# Mutating a minibinder against a DUF7674 domain-containing protein

The target is a DUF7674 domain-containing protein.

Target sequence: MYKYKEAINILINNFSELRKVYEENIDDYEDLPYVFYESVFVKFILDKANCYDEEKLKTIFIFVEDMFTNGDEETKNLIGVAIIESLYYEEDSKTKEILLKYFGKLTKKSFEDCSPKQM

Starting binder: DKQAIVDAMQRNYPAKKALIDGYLALQEKLRALKRAGKGESPEGRETAQQIADAKEVILEYYAAQAQ

In silico complex, binder last:
Amino acid sequence: MYKYKEAINILINNFSELRKVYEENIDDYEDLPYVFYESVFVKFILDKANCYDEEKLKTIFIFVEDMFTNGDEETKNLIGVAIIESLYYEEDSKTKEILLKYFGKLTKKSFEDCSPKQM
Amino acid sequence: DKQAIVDAMQRNYPAKKALIDGYLALQEKLRALKRAGKGESPEGRETAQQIADAKEVILEYYAAQAQ
């Protein structure tokens, strides 16, 4: 089970490209997993969509689904609030179309749940 | 249900994004002031205080979301 207090380390261990950003800017992100995920990881995701890095996008959304499935309640909330909500409000519809192709089942459900209720 | 739709649209994302973007802009401002030798100037000290205040708000916001 993934623990929220370890969320930054979990992310960096899975995506080592982000370690330097964290370490060089530790004052920005230390003890603020929501900030690191929302600002750094979301930018990483959008950059990979914009350069059509299919292999990385697959890896990213396998990781996101795993955090959603196997994270504690605070970790699940982190994924939903920091990642999914940010992607839902991305203004570029083409980028969102690209990303949707890689969503796991829980990720897609959470993304659809960001929509204002139709009922 | 119009109010429920408005509440959903306003509740989290615009406020969250403004809060995080502002916090990170303050951090960059402080780094630029330090590079200019102004980290301990009145502007540098004010910027550091704004950063501390923003951190408290961020922690309160996400704590409220987790409840």

All structures and binding effects described here are computed, so however plausible they look, they are predictions and not measurements.

## 1. L59F

Leu59, on the binder's third helix, rests against target Leu32. With phenylalanine here, predicted affinity is about the same, and the starting design remains the running best. The ring finds no lasting partner, while binder Ala66 picks up a contact with target Glu74. The leucine pairing seems to contribute little.

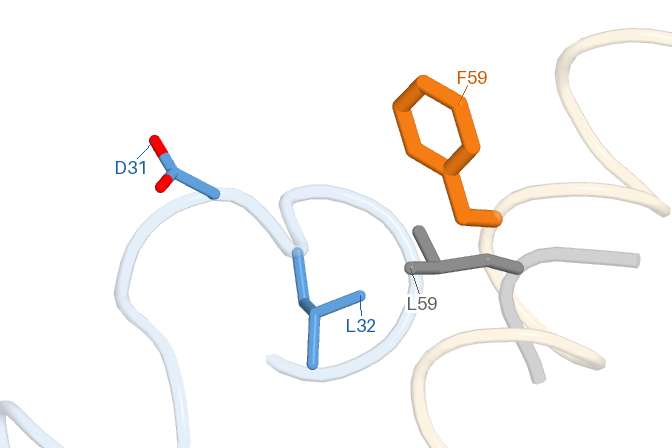
L59F beside target Asp31 and Leu32, with the old side chain in gray, the new one in orange and target residues in blue. Here and below, any dashes link polar atoms that lie close in one sampled model; a bond that most other predictions lack is treated as absent in the text.

## 2. Y13K

Binder Tyr13, on helix 2, lies against target Glu85, Ser86 and Tyr89. The lysine mutant ranks about level with the running best and is not kept. Lys13 still touches target Glu85 and Tyr89 and forms a salt bridge with the glutamate, which may make up for the lost aromatic surface.

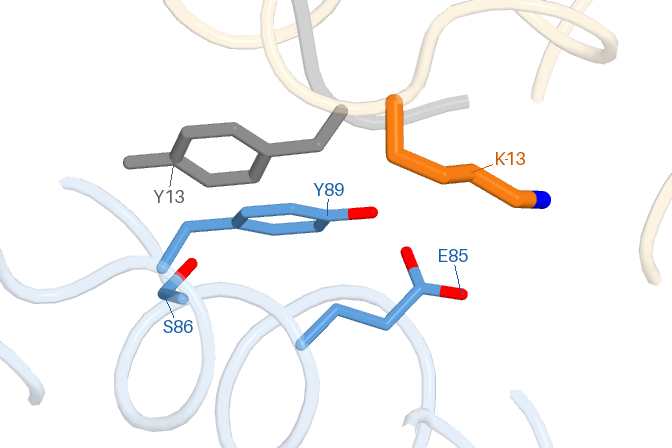
Y13K with target Glu85, Ser86 and Tyr89.

## 3. K16R+I20R+Y62Q

On binder helix 2, Lys16 pairs with target Glu85 and hydrogen-bonds to the backbone of target Val81, while Ile20 touches target Val35 and Glu38. Tyr62, on helix 3, meets target Tyr34 and Val81. The triple mutant is expected to be a much stronger binder and becomes the running best.

The binder shifts on the target. Arg16 forms salt bridges with target Glu38 and Glu85, and Arg20 also pairs with Glu38. Gln62 hydrogen-bonds to the target backbone at Asp31 and Tyr34 and nestles against Leu32, Pro33 and Tyr34. Binder Tyr61 and Gln65 now reach target Tyr34, and binder Ala66 meets target Glu74. Better seating of helix 3 is a plausible cause, though this mutant alone cannot separate the three mutations.

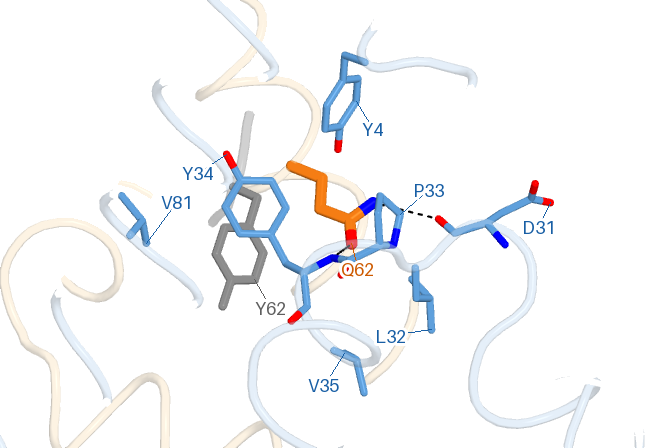
Y62Q among target Tyr4, Asp31, Leu32, Pro33, Tyr34, Val35 and Val81.

## 4. R16E+K55H+Q65R

Binder Arg16 bridges target Glu38 and Glu85. On helix 3, Lys55 touches target Leu32, and Gln65 contacts target Tyr34 and Asn77. Predicted affinity is far lower after these mutations, and they are dropped. The mutant cannot be placed reliably on the target, so its contacts are unknown. Repulsion between Glu16 and the target glutamates is a reasonable suspect.

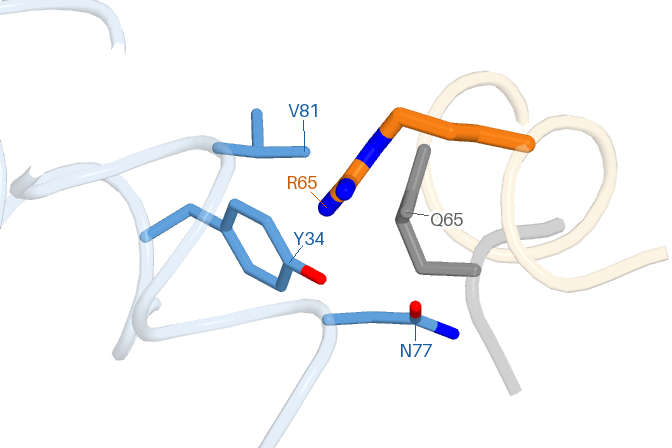
Q65R, overlaid on the earlier design's pose, near target Tyr34, Asn77 and Val81.

## 5. L59Y

Binder Leu59 still leans on target Leu32. Tyrosine leaves the ranking essentially unchanged, so leucine stays. Like phenylalanine, it makes no persistent contact with the target, again suggesting that this position carries little of the interface.

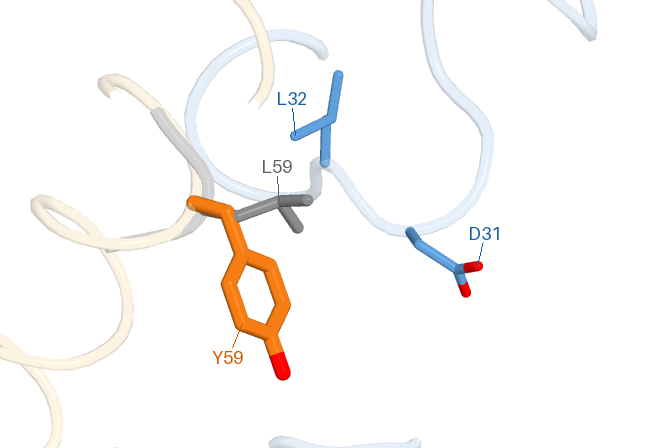
L59Y next to target Asp31 and Leu32.

## 6. Y13L+Q27K+I58M

Binder Tyr13 covers target Glu85, Ser86 and Tyr89. Gln27, further along helix 2, hydrogen-bonds to the backbone of target Asp27 and touches Asp28, while Ile58 on helix 3 meets target Leu32 and Val35. The combination is predicted to impair binding severely and is discarded.

Leu13 reaches only target Tyr89, Lys27 trades the backbone bond for a salt bridge with target Asp28, and Met58 keeps isoleucine's partners. The lost packing at 13 or the lost bond at 27 could be responsible, but neither is isolated.

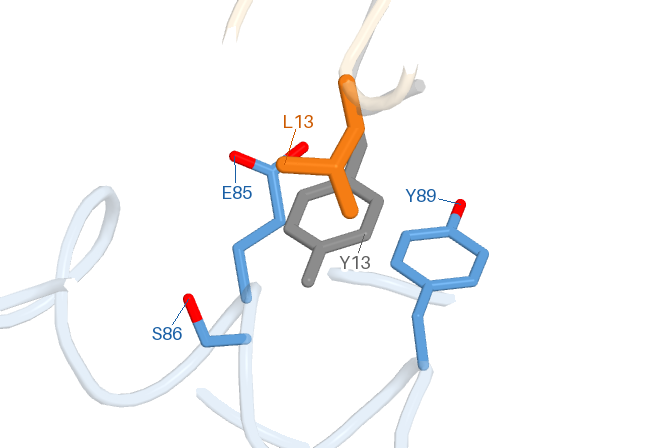
Y13L facing target Glu85, Ser86 and Tyr89.

## 7. R20I

Binder Arg20 lies against target Val35 and Glu38, forming a salt bridge with the latter. Restoring isoleucine is predicted to improve binding, and the running best is now the start plus K16R+Y62Q. Ile20 touches only target Val35. A branched hydrophobic side chain probably suits that valine better than a long, flexible, charged one, even at the price of a salt bridge.

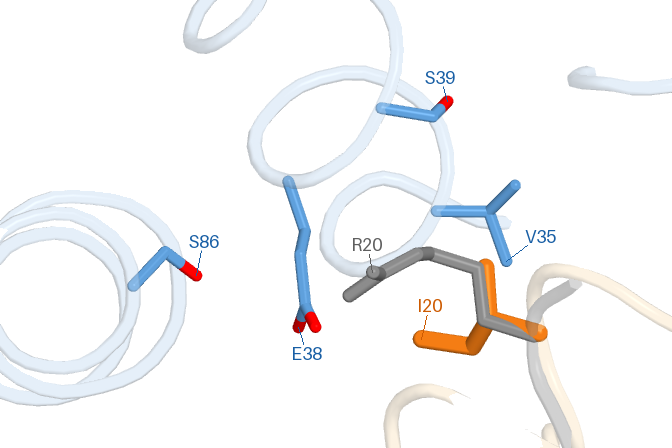
R20I with target Val35, Glu38, Ser39 and Ser86.

## 8. Q62Y

Binder Gln62 bonds to the target backbone at Asp31 and Tyr34 and fits against Leu32, Pro33 and Tyr34. With the original tyrosine back, the design ranks far lower, so glutamine is retained.

Tyr62 touches target Tyr34 and hydrogen-bonds to target Glu38, but the backbone bonds disappear. Binder Tyr13, Ile58 and Tyr61 also lose contact with target Glu85, Leu32 and Tyr34, respectively. This single reversal points to Y62Q as a major source of the gain in mutant 3, probably because the slim amide fits where a ring cannot.

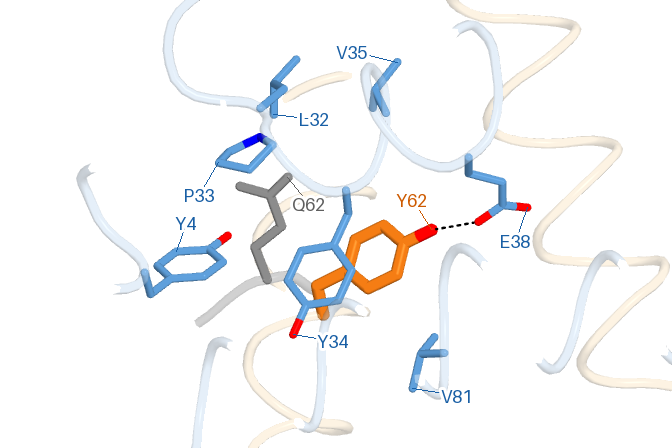
Q62Y among target Tyr4, Leu32, Pro33, Tyr34, Val35, Glu38 and Val81.

## 9. L24F+Q27L+L59M

Leu24, on binder helix 2, sits against target Asp28, Tyr29 and Val35. Binder Gln27 bonds to the backbone of target Asp27, and binder Leu59 touches target Leu32. This mutant is expected to be a weaker binder and is set aside.

Phe24 exchanges target Asp28 for Ser39, and Met59 only grazes the target. Leu27 cannot make a side-chain hydrogen bond, and binder Tyr23 also loses its bond to target Asp27. Losing those polar anchors may explain the decline.

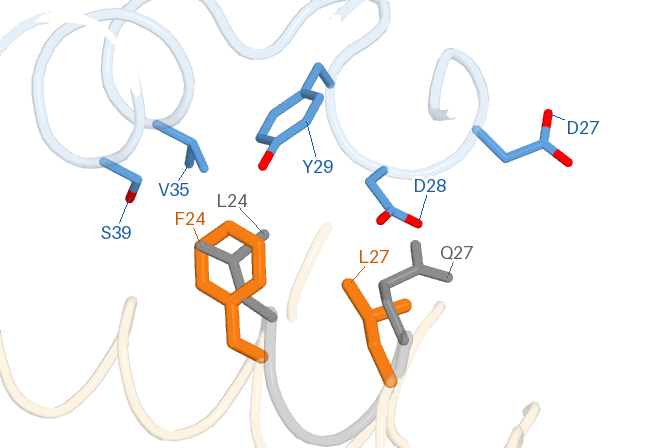
L24F+Q27L with target Asp27, Asp28, Tyr29, Val35 and Ser39.

## 10. Q10M

Gln10, on binder helix 1, has no regular partner on the target. Predicted affinity is higher with methionine, which joins the running best. Met10 has no such partner either. Binder Arg16 gains some packing against target Glu38, but the contacts do not clearly explain the improvement.

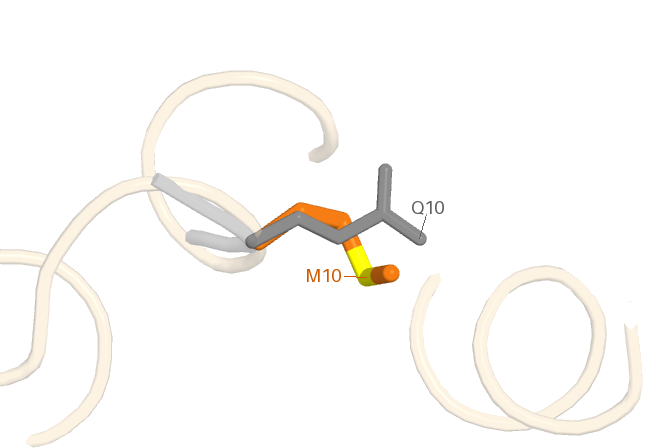
Q10M, with no target residue near enough to be drawn.

## 11. K17T+R31Q+Q62D

On binder helix 2, Lys17 brushes target Glu38 and Arg31 forms a salt bridge with target Asp28. Binder Gln62 holds the target backbone at Asp31 and Tyr34. The mutant ranks far lower and is not carried forward.

Thr17 gains a hydrogen bond to target Glu38, but Gln31 loses the salt bridge, and Asp62 keeps only its packing against target Tyr34. Aspartate is shorter than glutamine and lacks its donor group, which likely matters, though the other mutations may share the blame.

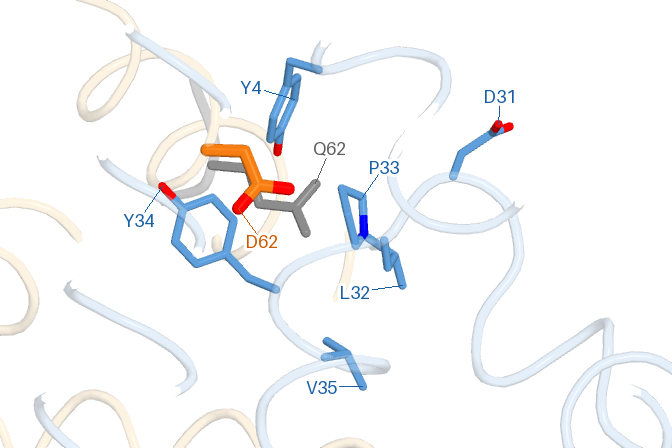
Q62D near target Tyr4, Asp31, Leu32, Pro33, Tyr34 and Val35.

## 12. I20V

Binder Ile20 rests on target Val35. Trimming it to valine is predicted to impair binding, so isoleucine stays. Val20 reaches the same partner, while binder Arg16 loses its packing against target Glu38. Being one carbon smaller, valine presumably fills the space less well.

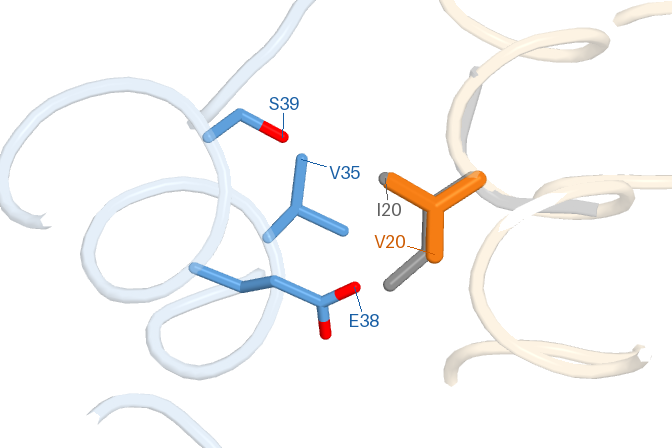
I20V beside target Val35, Glu38 and Ser39.

## 13. R16G+I58V+Q65F

Binder Arg16 engages target Glu38, Glu85 and the Val81 backbone. On helix 3, Ile58 touches target Leu32 and Val35, while Gln65 meets target Tyr34 and hydrogen-bonds to Asn77. A much weaker binder is expected from these mutations, and none is kept.

Gly16 gives up all of arginine's contacts, and Val58 no longer reaches target Val35. Phe65 lies against target Tyr34 and Val81, with a backbone hydrogen bond to Asn77. Removing the positive side chain at 16 is a likely cost, so phenylalanine cannot be judged separately.

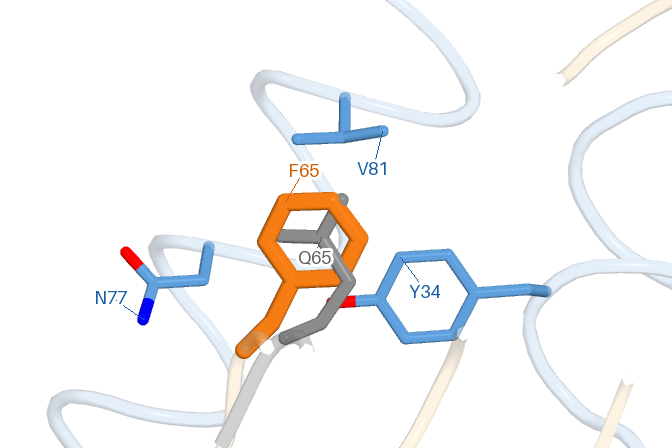
Q65F with target Tyr34, Asn77 and Val81.

## 14. Q62I

Binder Gln62 both packs and hydrogen-bonds along the target stretch from Asp31 to Tyr34. With isoleucine, predicted affinity is far lower, and the running best stands. Ile62 touches only target Tyr34. Binder Arg16 gains a hydrogen bond to that tyrosine but lets go of target Glu38 and Val81. Hydrophobic contact apparently cannot replace the amide's backbone bonds.

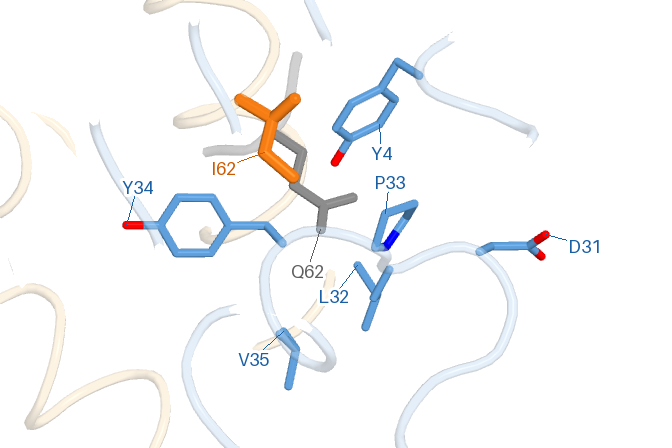
Q62I among target Tyr4, Asp31, Leu32, Pro33, Tyr34 and Val35.

## 15. L24M

Binder Leu24 contacts target Asp28, Tyr29 and Val35. The methionine mutant ranks lower and is dropped. Met24 has the same partners, while binder Tyr23 gains target Val35 and binder Arg16 loses packing against target Glu38. These changes offer no clear explanation, though a more flexible side chain may cost more to hold in place.

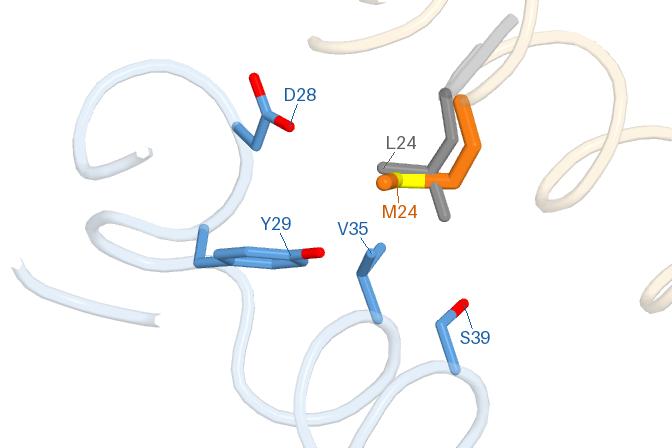
L24M against target Asp28, Tyr29, Val35 and Ser39.

## 16. R11K+Y13F+R16D

Arg11, on binder helix 1, skims target Met119. On helix 2, Tyr13 touches target Ser86 and Tyr89, and Arg16 pairs with target Glu38 and Glu85. Together the mutations are predicted to impair binding greatly, and they are discarded.

Lys11 has no stable contact, and Phe13 settles on target Glu85. Asp16 puts a negative charge close to both target glutamates. Repulsion is the likeliest reason, consistent with mutant 4, although both mutants carry other changes.

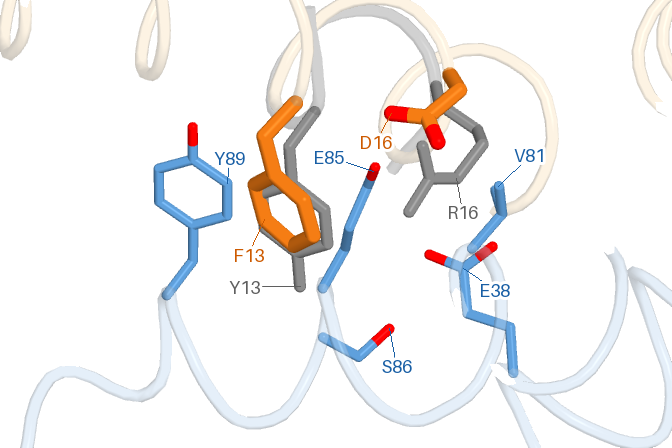
R16D+Y13F with target Glu38, Val81, Glu85, Ser86 and Tyr89.

## 17. N12S+R16K+E60M

Asn12, in a binder loop, lightly touches target Met119, and Glu60 on helix 3 has no consistent target contact. Binder Arg16 engages target Glu38, Val81 and Glu85. This mutant is expected to be a stronger binder, and all three mutations enter the running best.

Lys16 keeps the salt bridge to target Glu85 and the bond to the Val81 backbone, so pairing with target Glu38 looks dispensable. Neither Ser12 nor Met60 holds on to the target, and the contacts do not reveal which mutation helps.

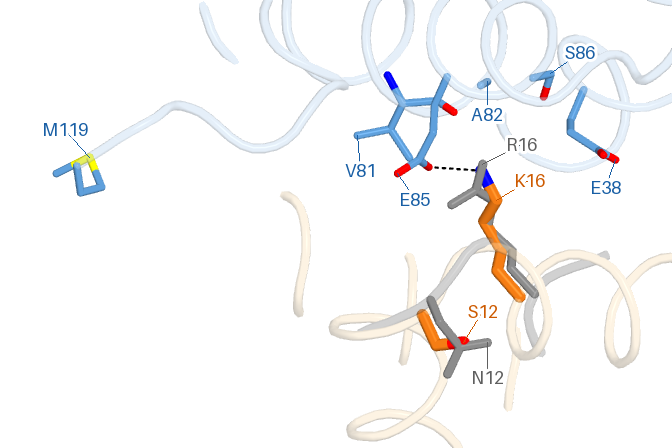
R16K+N12S with target Glu38, Val81, Ala82, Glu85, Ser86 and Met119.

## 18. R31K+K55A+L59E

Binder Arg31 pairs with target Asp28, while binder Lys55 and Leu59 both touch target Leu32. Predicted affinity is lower for this mutant, leaving the running best unchanged.

Lys31 preserves the salt bridge and adds a hydrogen bond to target Asn25. However, Ala55 loses target Leu32 and Glu59 hardly reaches it. Target Asp28 also loses contact with binder Leu24 and ends up near binder Glu28. Uncovering the leucine and bringing like charges together may both contribute.

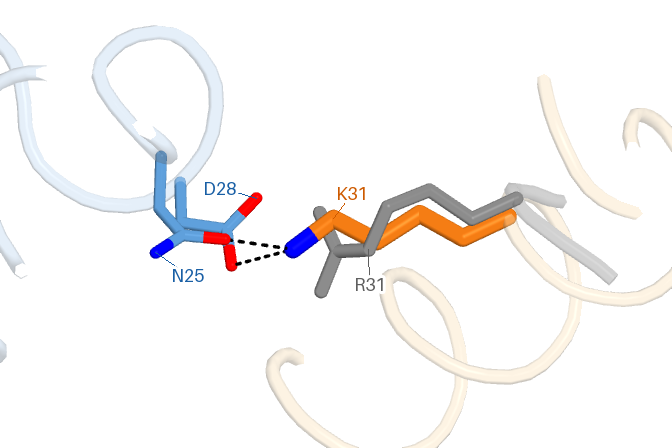
R31K beside target Asn25 and Asp28.

## What this target wants from a binder

The best design overall is mutant 17, which differs from the start by Q10M+N12S+E60M+Y62Q. It ranks far higher than the start, and its interface is predicted with confidence.

Final binder: DKQAIVDAMMRSYPAKKALIDGYLALQEKLRALKRAGKGESPEGRETAQQIADAKEVILMYQAAQAQ

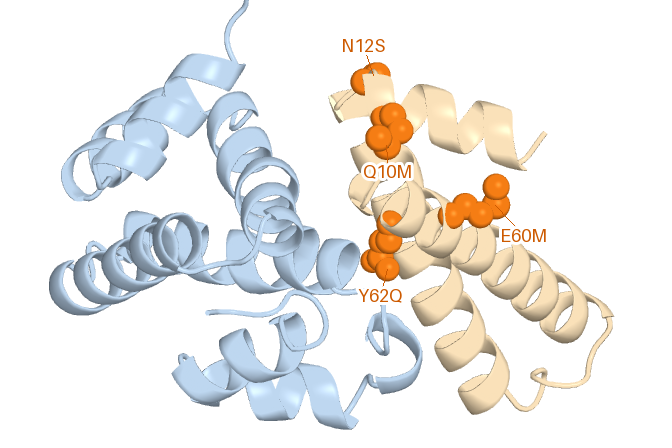
The whole final complex, with the target in pale blue, the binder in pale orange and side chains that differ from the start as orange spheres.

The predictions most clearly favor glutamine at binder position 62, bonded to the target backbone at Asp31 and Tyr34. Around it, binder Ile58 covers target Leu32 and Val35, and binder Tyr61 and Gln65 lie against target Tyr34.

On helix 2, they favor lysine or arginine at 16 facing target Glu85, with isoleucine at 20 and leucine at 24 against target Val35. The best design also keeps binder Tyr23, Gln27 and Arg31 as polar partners for target Asp27 and Asp28, though none is tested alone. Position 13 accepts tyrosine or lysine, and 59 tolerates aromatic rings. Methionine is favored at 10 for unclear reasons.

The predictions argue against tyrosine or isoleucine at 62, arginine or valine at 20, and methionine at 24. Less directly, the combined mutants warn against glycine at 16 and against acidic residues at 16, 59 or 62, which face an already acidic surface.